# Side-chain substitutions in an antibody Fv modelled against a pilin

An aspartate, the last of three consecutive ones in an acidic loop, distinguishes this site on the major type 1 subunit fimbrin (pilin) of Luteibacter. All structures and outcomes here are computed, and none has been measured.

Target sequence: MKISTITLAIAITLGATSFTAGAADLDGTINFTGSLTTSTCLIEGKPPGQNLAKKDVDLGGVPIGKLATAGATAGDRGFSITIGGSGDTGCEDGKLARVGFDTSSPLLDTTTGRLNVDAGGATGVQIEVANQDDDKAIHMFTERSHPVVIANHTAVIPLIARYHSLGNPVAGTANSRIGFNVTFD

Starting Fv: VH: QVHLVQSGSELKKPGASVKVSCKASGYDFTIYVMKWVRQAPGQGLEWMGWIYPSAGITAYAQGFTGRFVFSLDTSVDTAFLEISSLKTEDTGIYYCATIVLRPENPDSNLLVYKDVWGRGTLVTVSS VL: QSVLTQPPSASGTPGQSVNISCSGSSSNIGSNYVYWYQQLPGTAPKLLIYRNNNRRSGVPDRFSGSKSDTSASLAISGLRSEDEADYYCATWDSSSDIMLFGGGTKLTVL

Folding the sequences together gives this model.
């Protein structure tokens, strides 16, 4: 005689097996990527929404001694993201443009808002991005850049990249990357 | 090089207005925030707020929302602070300040921020 | 209301060391870079230390900055008479979206 179903009795006896019942196995994942924009602005001279824009920033070599103490910084490099252009009439004047960052990026440290570098190179260092206008660091997980108004169909968003020490740095290559998008207000 | 040149001293009566100017030179005025700082006689520095030319956005610290107005004339790279309905407690030195990214040395590929302050404008409000 | 607290005064004799503290909160010192300014009598303030512990070009290495948790410190070793000035800490306050100055510390070199 069944006092209860074997499944129910076994589940009561095992106590912590609730994660198996009713779950379905997945056959795969479909990834959707893209963006919605209120503007037709070129991004670094490329059409928006297709991840075509690329900005390379060479921080150069920095003596490791400049990064010896945790929180030390060095290797500041100015760079910018150009939105629109003089012939880009679809890039509407008067809107505020900001750079946002891909918060799912593998090298993004979501706690510090800075980038880790590729494995096998330098250790004890991250890459920081800041607003050039006031040196305010951008937490790339939670924040966007400061805005720039579009004028003459163009906005140029000035930024800084630099090394940030976590303490006890070890010399090596210090390459990193992050996806970005431009948003408009 | 980078300069912030402020307008001269002002002597005003209570209830009047004053407009302090801050002319920038030697850098791209539009891409750097301009800050305003007050120092009352014998007192410390008070951050009044900032204006960002590239966004046309201002921010005012608590206590400076109302009679204090920041503005710009980008055709002559000049920032302005206007104080209306002056009170005797508005007496003090008013500084404009910015930071500008520059090469560490003329031939260096390393960049550092240069701290730049105006000399200050003394505003005296007395009856 | 967010405040950066500094001692109103500090003193030392030539050759000694002094520390000037700056106390804040998690919304300012705890999450943002700290800057230190020197103001000599009758002059505009001058940046000494930026981003916690980085010296401006031309600032002697006897000036150093540090930060731990919600507090920052300016250390001056080998005191000289020309170090007699007012010193201010400053940082961004994320809770109110403004910059803060400390109340300032008057350093006297005896």

Heavy- and light-chain residues carry the prefixes H: and L:, target residues carry none, and numbering is sequential along each chain. The aspartate in question, D135, meets H:I99, H:Y113, L:Y35 and L:R51, while CDR-H1 lies against the preceding Q132, D133 and D134.

## 1. H:I57→D and H:I99→D

After H:I57→D and H:I99→D, the predicted affinity is lower. Originally H:I57 grazes L96 and P147, and H:I99 rests against D134 and D135. The mutant cannot be placed reliably. Repulsion between H:D99 and the acidic loop is plausible, though neither substitution is tested alone.

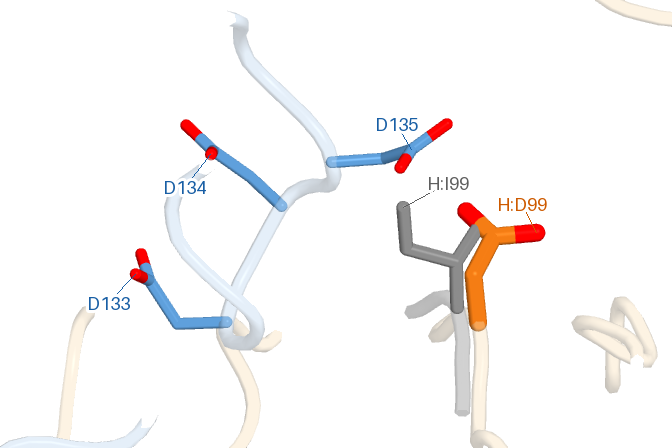
H:I99→D beside D133, D134 and D135, with the old side chain gray, the new one orange and target residues blue. These views use one predicted model apiece and draw its polar contacts as dashes; the text follows the consensus of the predictions, so the two can differ.

## 2. H:S54→A and H:L111→M

The H:S54→A, H:L111→M variant appears in the model to bind more strongly, and becomes the running best. Alanine preserves serine's contact with V148 and backbone hydrogen bond to V149, so the hydroxyl seems dispensable. Methionine only brushes D76, whereas leucine lay against D76 and R77, and H:I99 leaves D135. These contacts do not explain the gain.

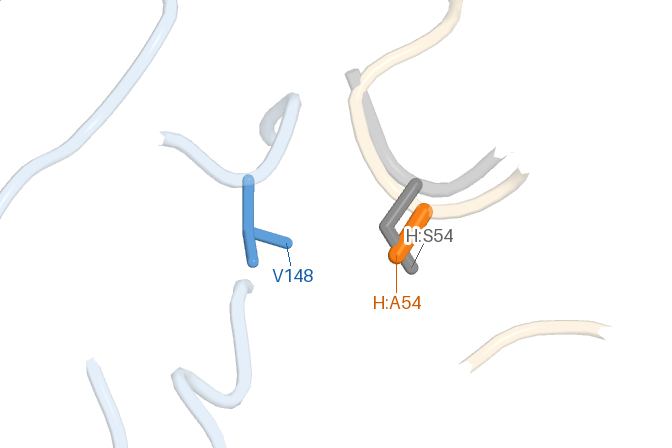
H:S54→A beside V148.

## 3. H:L101→T and L:Y33→I

With H:L101→T and L:Y33→I, the predicted binding falls far below that of the running best, and no dependable pose emerges. H:L101 had contacted I160, while L:Y33 lay against T73 and hydrogen-bonded to E128 and H164. Threonine offers less nonpolar surface and isoleucine has no hydroxyl, so either could be responsible.

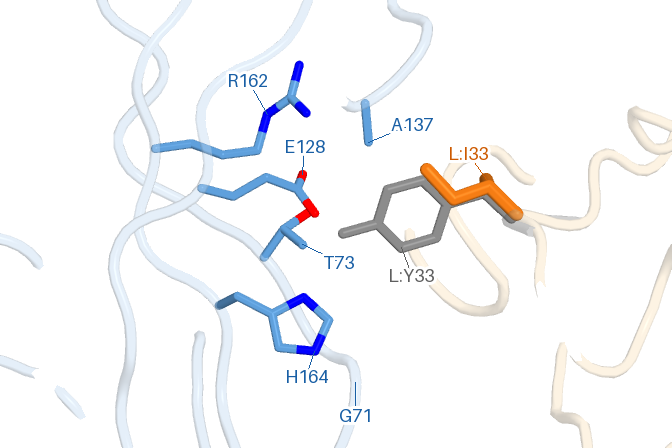
L:Y33→I laid onto the earlier pose, among G71, T73, E128, A137, R162 and H164.

## 4. H:A54→G and H:Y113→K

After H:A54→G and H:Y113→K, the computed affinity is much lower, and the binder's position is uncertain. Glycine removes the methyl group beside V148. Lysine replaces a tyrosine that touched Q132, D135 and I160 and hydrogen-bonded to the Q132 backbone. Lost packing at either position may contribute.

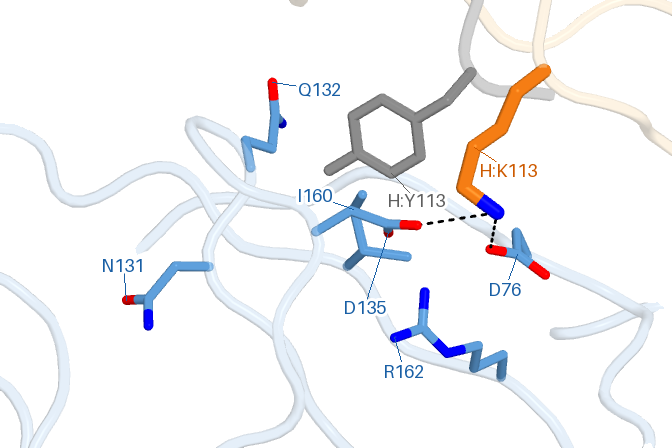
H:Y113→K among D76, N131, Q132, D135, I160 and R162.

## 5. H:Y52→R and H:A55→S

The variant carrying H:Y52→R and H:A55→S is predicted to bind more strongly, and both substitutions are carried forward. Tyrosine merely leaned on D133, whereas arginine forms salt bridges with D133 and D134 and a hydrogen bond with H146. Serine retains the contact with P147. Elsewhere H:L110 reaches G75, H:M111 gains a backbone hydrogen bond to D76, and H:V33 stops packing against D133. Charge complementarity is an attractive explanation, but the arginine's share is not isolated.

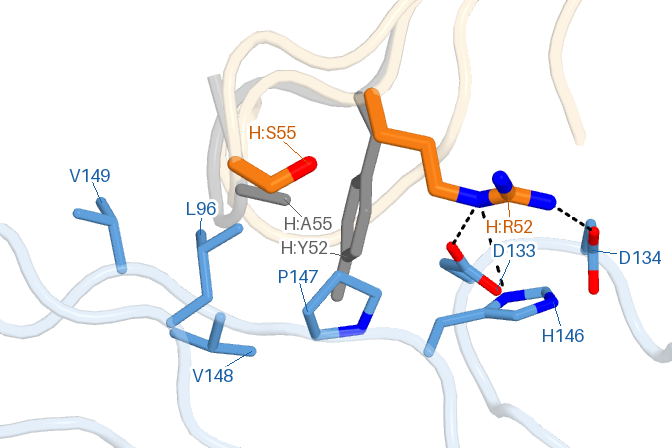
H:Y52→R and H:A55→S with L96, D133, D134, H146, P147, V148 and V149.

## 6. H:L101→F

With H:L101→F, the binder is expected to rank above the running best, which it replaces. Phenylalanine keeps leucine's contacts with Q132 and I160 and extends to D76 and D135. The larger ring probably fills this space better, enough to offset H:Y113 losing its I160 contact and its hydrogen bond to the Q132 backbone.

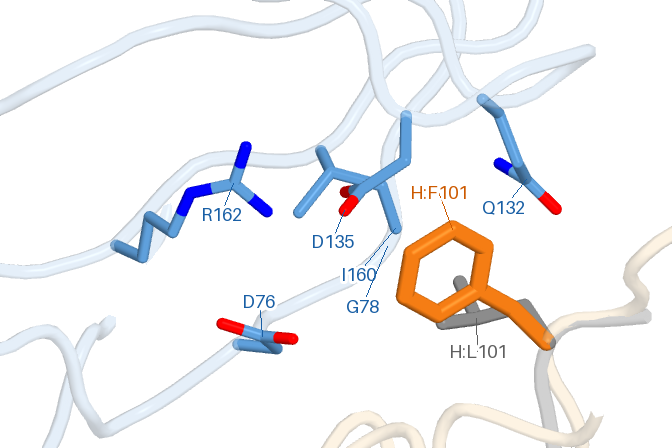
H:L101→F among D76, G78, Q132, D135, I160 and R162.

## 7. H:R52→N and L:Y35→R

After H:R52→N and L:Y35→R, the predicted affinity drops sharply, leaving no trustworthy pose. Asparagine cannot reproduce the salt bridges to D133 and D134. L:Y35 had hydrogen-bonded to D135, and an arginine there might crowd L:R51, which already pairs with that aspartate. The two effects cannot be separated.

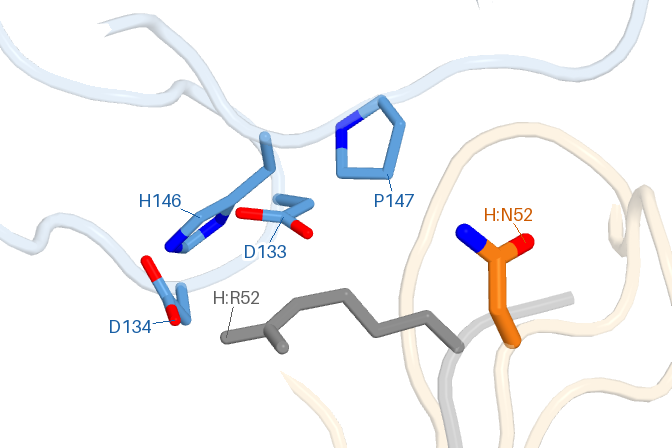
H:R52→N laid onto the earlier pose, near D133, D134, H146 and P147.

## 8. H:Y32→N and L:R51→Y

The H:Y32→N, L:R51→Y variant is modelled as binding far less strongly than the running best. Asparagine scarcely reaches Q132 and D133, losing the hydrogen bond to Q132. L:Y51 hydrogen-bonds to D135 and R162 and removes a positive charge near R162, but forfeits the salt bridges to D76 and D135 and the bond to T73. L:N53 also releases T69. The new bonds seem to be poor compensation.

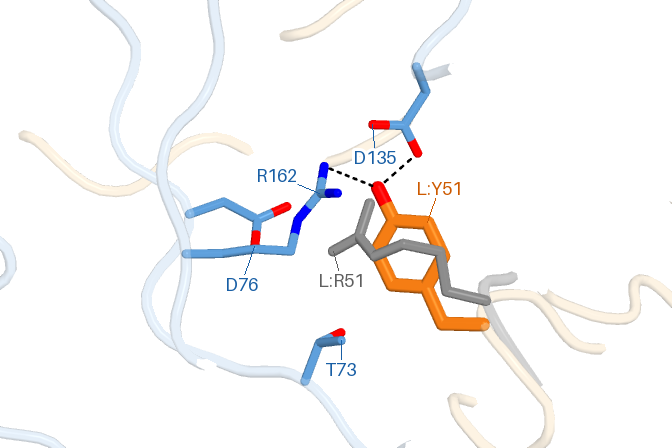
L:R51→Y with T73, D76, D135 and R162.

## 9. H:Y32→L

With H:Y32→L alone, the binder ranks far below the running best in predicted strength. Leucine still touches D133 but neither contacts nor hydrogen-bonds to Q132. This suggests that the position needs both reach and a polar group.

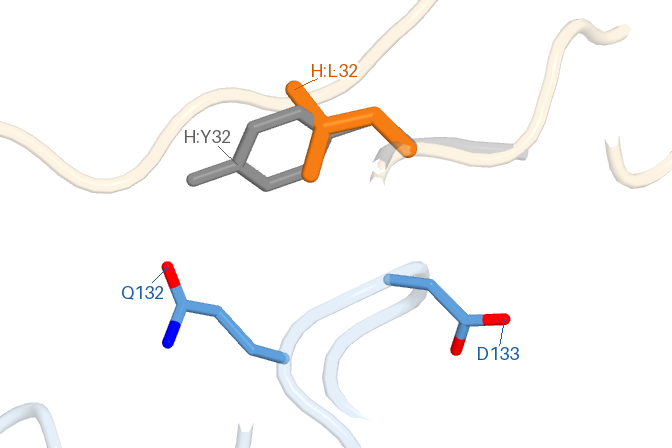
H:Y32→L beside Q132 and D133.

## 10. H:S108→G

After H:S108→G, the computed affinity is about the same, and serine is kept. Serine only skims R77, and glycine makes no lasting contact. The position appears peripheral, and the accompanying loss of the bond between L:N53 and T69 has no evident cost.

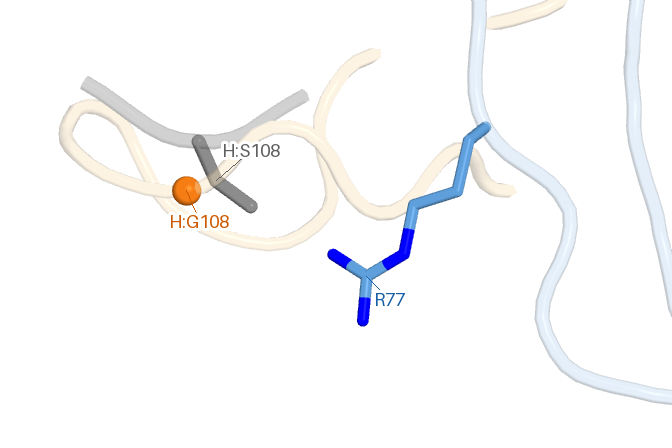
H:S108→G near R77.

## 11. H:R52→F and L:W92→S

Pairing H:R52→F with L:W92→S gives a variant expected to bind much less strongly. Phenylalanine rests on D133 without the arginine's salt bridges or bond to H146, and serine gives up tryptophan's contact with K136. CDR-H3 contacts also shift: H:Y113 regains Q132 and I160, while H:F101 leaves D135 and H:L110 leaves G75 and R77. Either substitution could drive the decline.

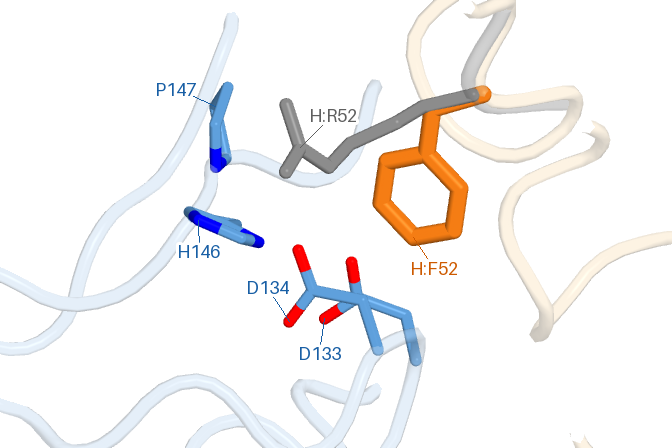
H:R52→F with D133, D134, H146 and P147.

## 12. L:N32→D

With L:N32→D, the prediction places the binder alongside the running best, which stands. Asparagine has no stable partner, whereas aspartate forms a salt bridge with K136. Perhaps this ion pair gains little over the two charges' interactions with water.

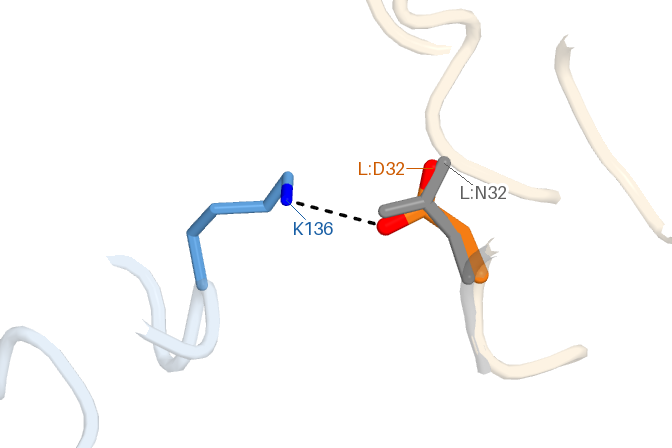
L:N32→D beside K136.

## 13. H:A54→G and H:Y113→K

After H:A54→G and H:Y113→K, now applied to the newer running best, the predicted affinity is again much lower. This time a pose is available. Glycine keeps the backbone bond to V149 but loses V148. Lysine, like tyrosine, lies against D135 and adds a salt bridge, while H:I99 leaves D134. The added ion pair does not rescue the combination, possibly because packing suffers.

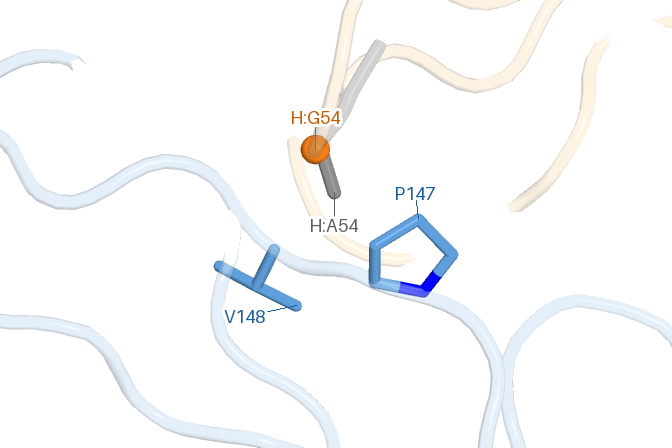
H:A54→G near P147 and V148.

## 14. H:Y32→H and L:N52→L

The H:Y32→H, L:N52→L variant seems, by computation, to bind about as strongly as the running best, and is not adopted. Histidine loses D133 but still touches Q132, now hydrogen-bonding to its backbone. Leucine settles against G71, which asparagine hardly reached. H:N109 gains a bond to R77, and L:N53 loses its bond to T69. Considered with asparagine and leucine at H:32, this points to Q132 as the important partner, although L:L52 might mask a cost.

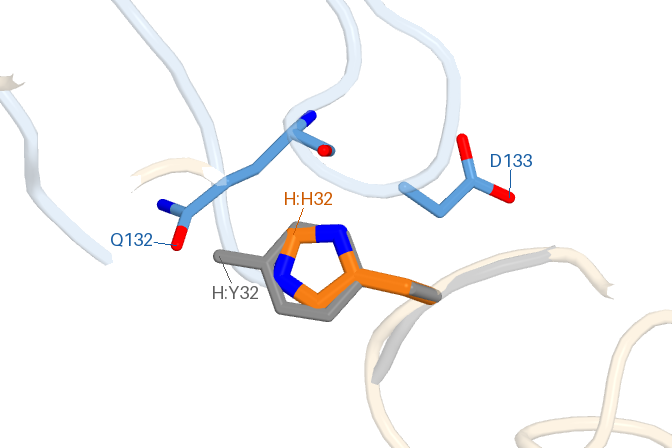
H:Y32→H beside Q132 and D133.

## 15. H:I31→V

With H:I31→V, the binder is expected to rank level with the running best, so isoleucine stays. Both branched side chains rest on P158, and the extra carbon apparently adds little.

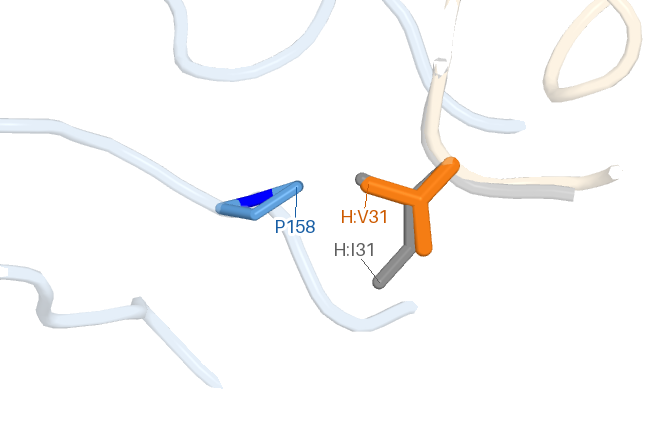
H:I31→V beside P158.

## 16. H:I99→R and L:R51→Q

After H:I99→R and L:R51→Q, the modelled affinity is far lower. Isoleucine sat against D134, whereas arginine only grazes D134 and D135 and forms no salt bridge. Glutamine hydrogen-bonds to T73 and D135 but lacks the ionic links to D76 and D135. CDR-H3 contacts shift much as in mutant 11. A positive charge at H:99 thus seems unable to stand in for one at L:51.

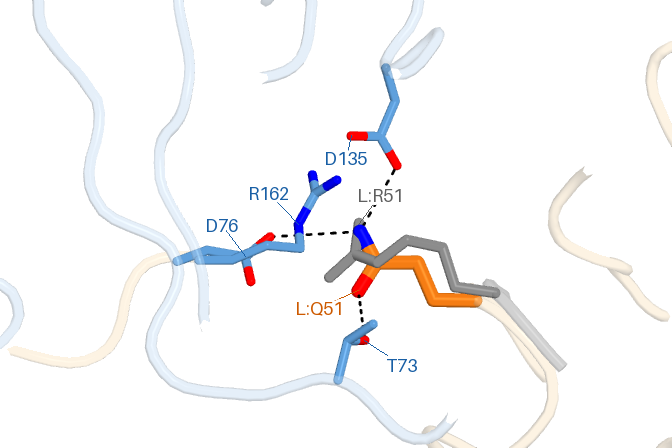
L:R51→Q with T73, D76, D135 and R162.

## 17. H:N109→T

The H:N109→T variant is predicted to bind about as strongly as the running best, which is retained. Asparagine touches R77 and threonine makes no persistent contact, so this interaction appears expendable.

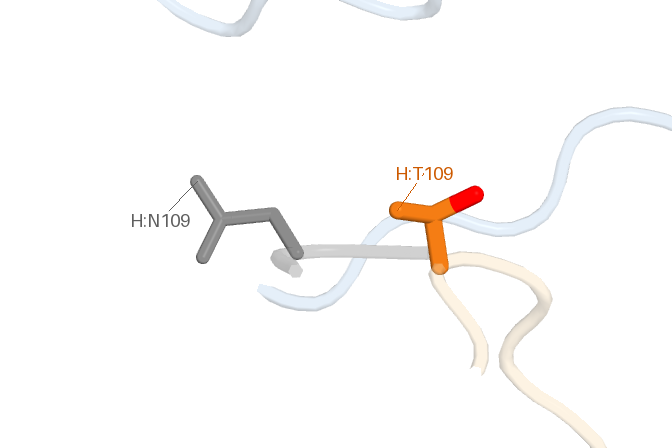
H:N109→T, with the old binder laid onto the new pose and no target residue close enough to draw.

## The resulting design and the preferences of the site

The best design overall is mutant 6, carrying H:Y52→R, H:S54→A, H:A55→S, H:L101→F and H:L111→M. It is predicted to bind far better than the starting Fv, with a confidently modelled interface.

Final sequence: VH: QVHLVQSGSELKKPGASVKVSCKASGYDFTIYVMKWVRQAPGQGLEWMGWIRPASGITAYAQGFTGRFVFSLDTSVDTAFLEISSLKTEDTGIYYCATIVFRPENPDSNLMVYKDVWGRGTLVTVSS VL: QSVLTQPPSASGTPGQSVNISCSGSSSNIGSNYVYWYQQLPGTAPKLLIYRNNNRRSGVPDRFSGSKSDTSASLAISGLRSEDEADYYCATWDSSSDIMLFGGGTKLTVL

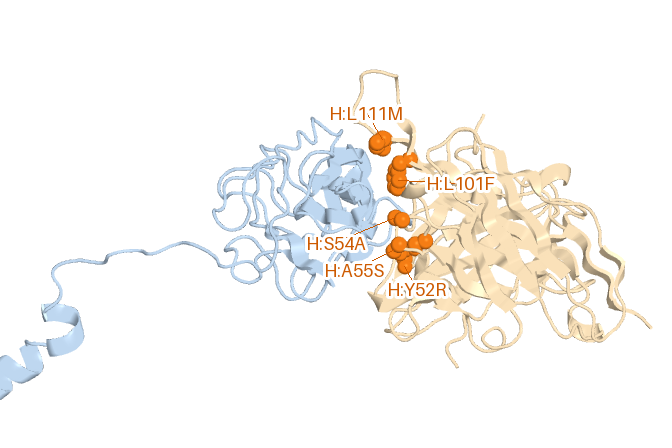
The whole final complex, with the target pale blue, the binder pale orange and side chains that differ from the start as orange spheres.

The predictions favor well-placed arginines around the acidic loop: H:R52 against D133 and D134, and L:R51 against D76 and D135. The clearest evidence, from single substitutions, supports a large aromatic side chain at H:101, spanning Q132, D135 and I160, and a polar ring at H:32 that hydrogen-bonds to Q132.

Paired substitutions argue more tentatively for keeping tyrosines at L:33, facing E128 and H164, and at L:35 and H:113, facing D135. They likewise support tryptophan at L:92 against K136, alanine at H:54 against V148, and isoleucine at H:99. Positions H:31, H:108, H:109 and L:32 tolerate the modest changes tried.

The modelled site disfavors removing either arginine or losing the Q132 contact at H:32. It also gives no support to adding charge indiscriminately, since every mutant with a new charge at H:99, H:113 or L:35 is predicted to bind less well.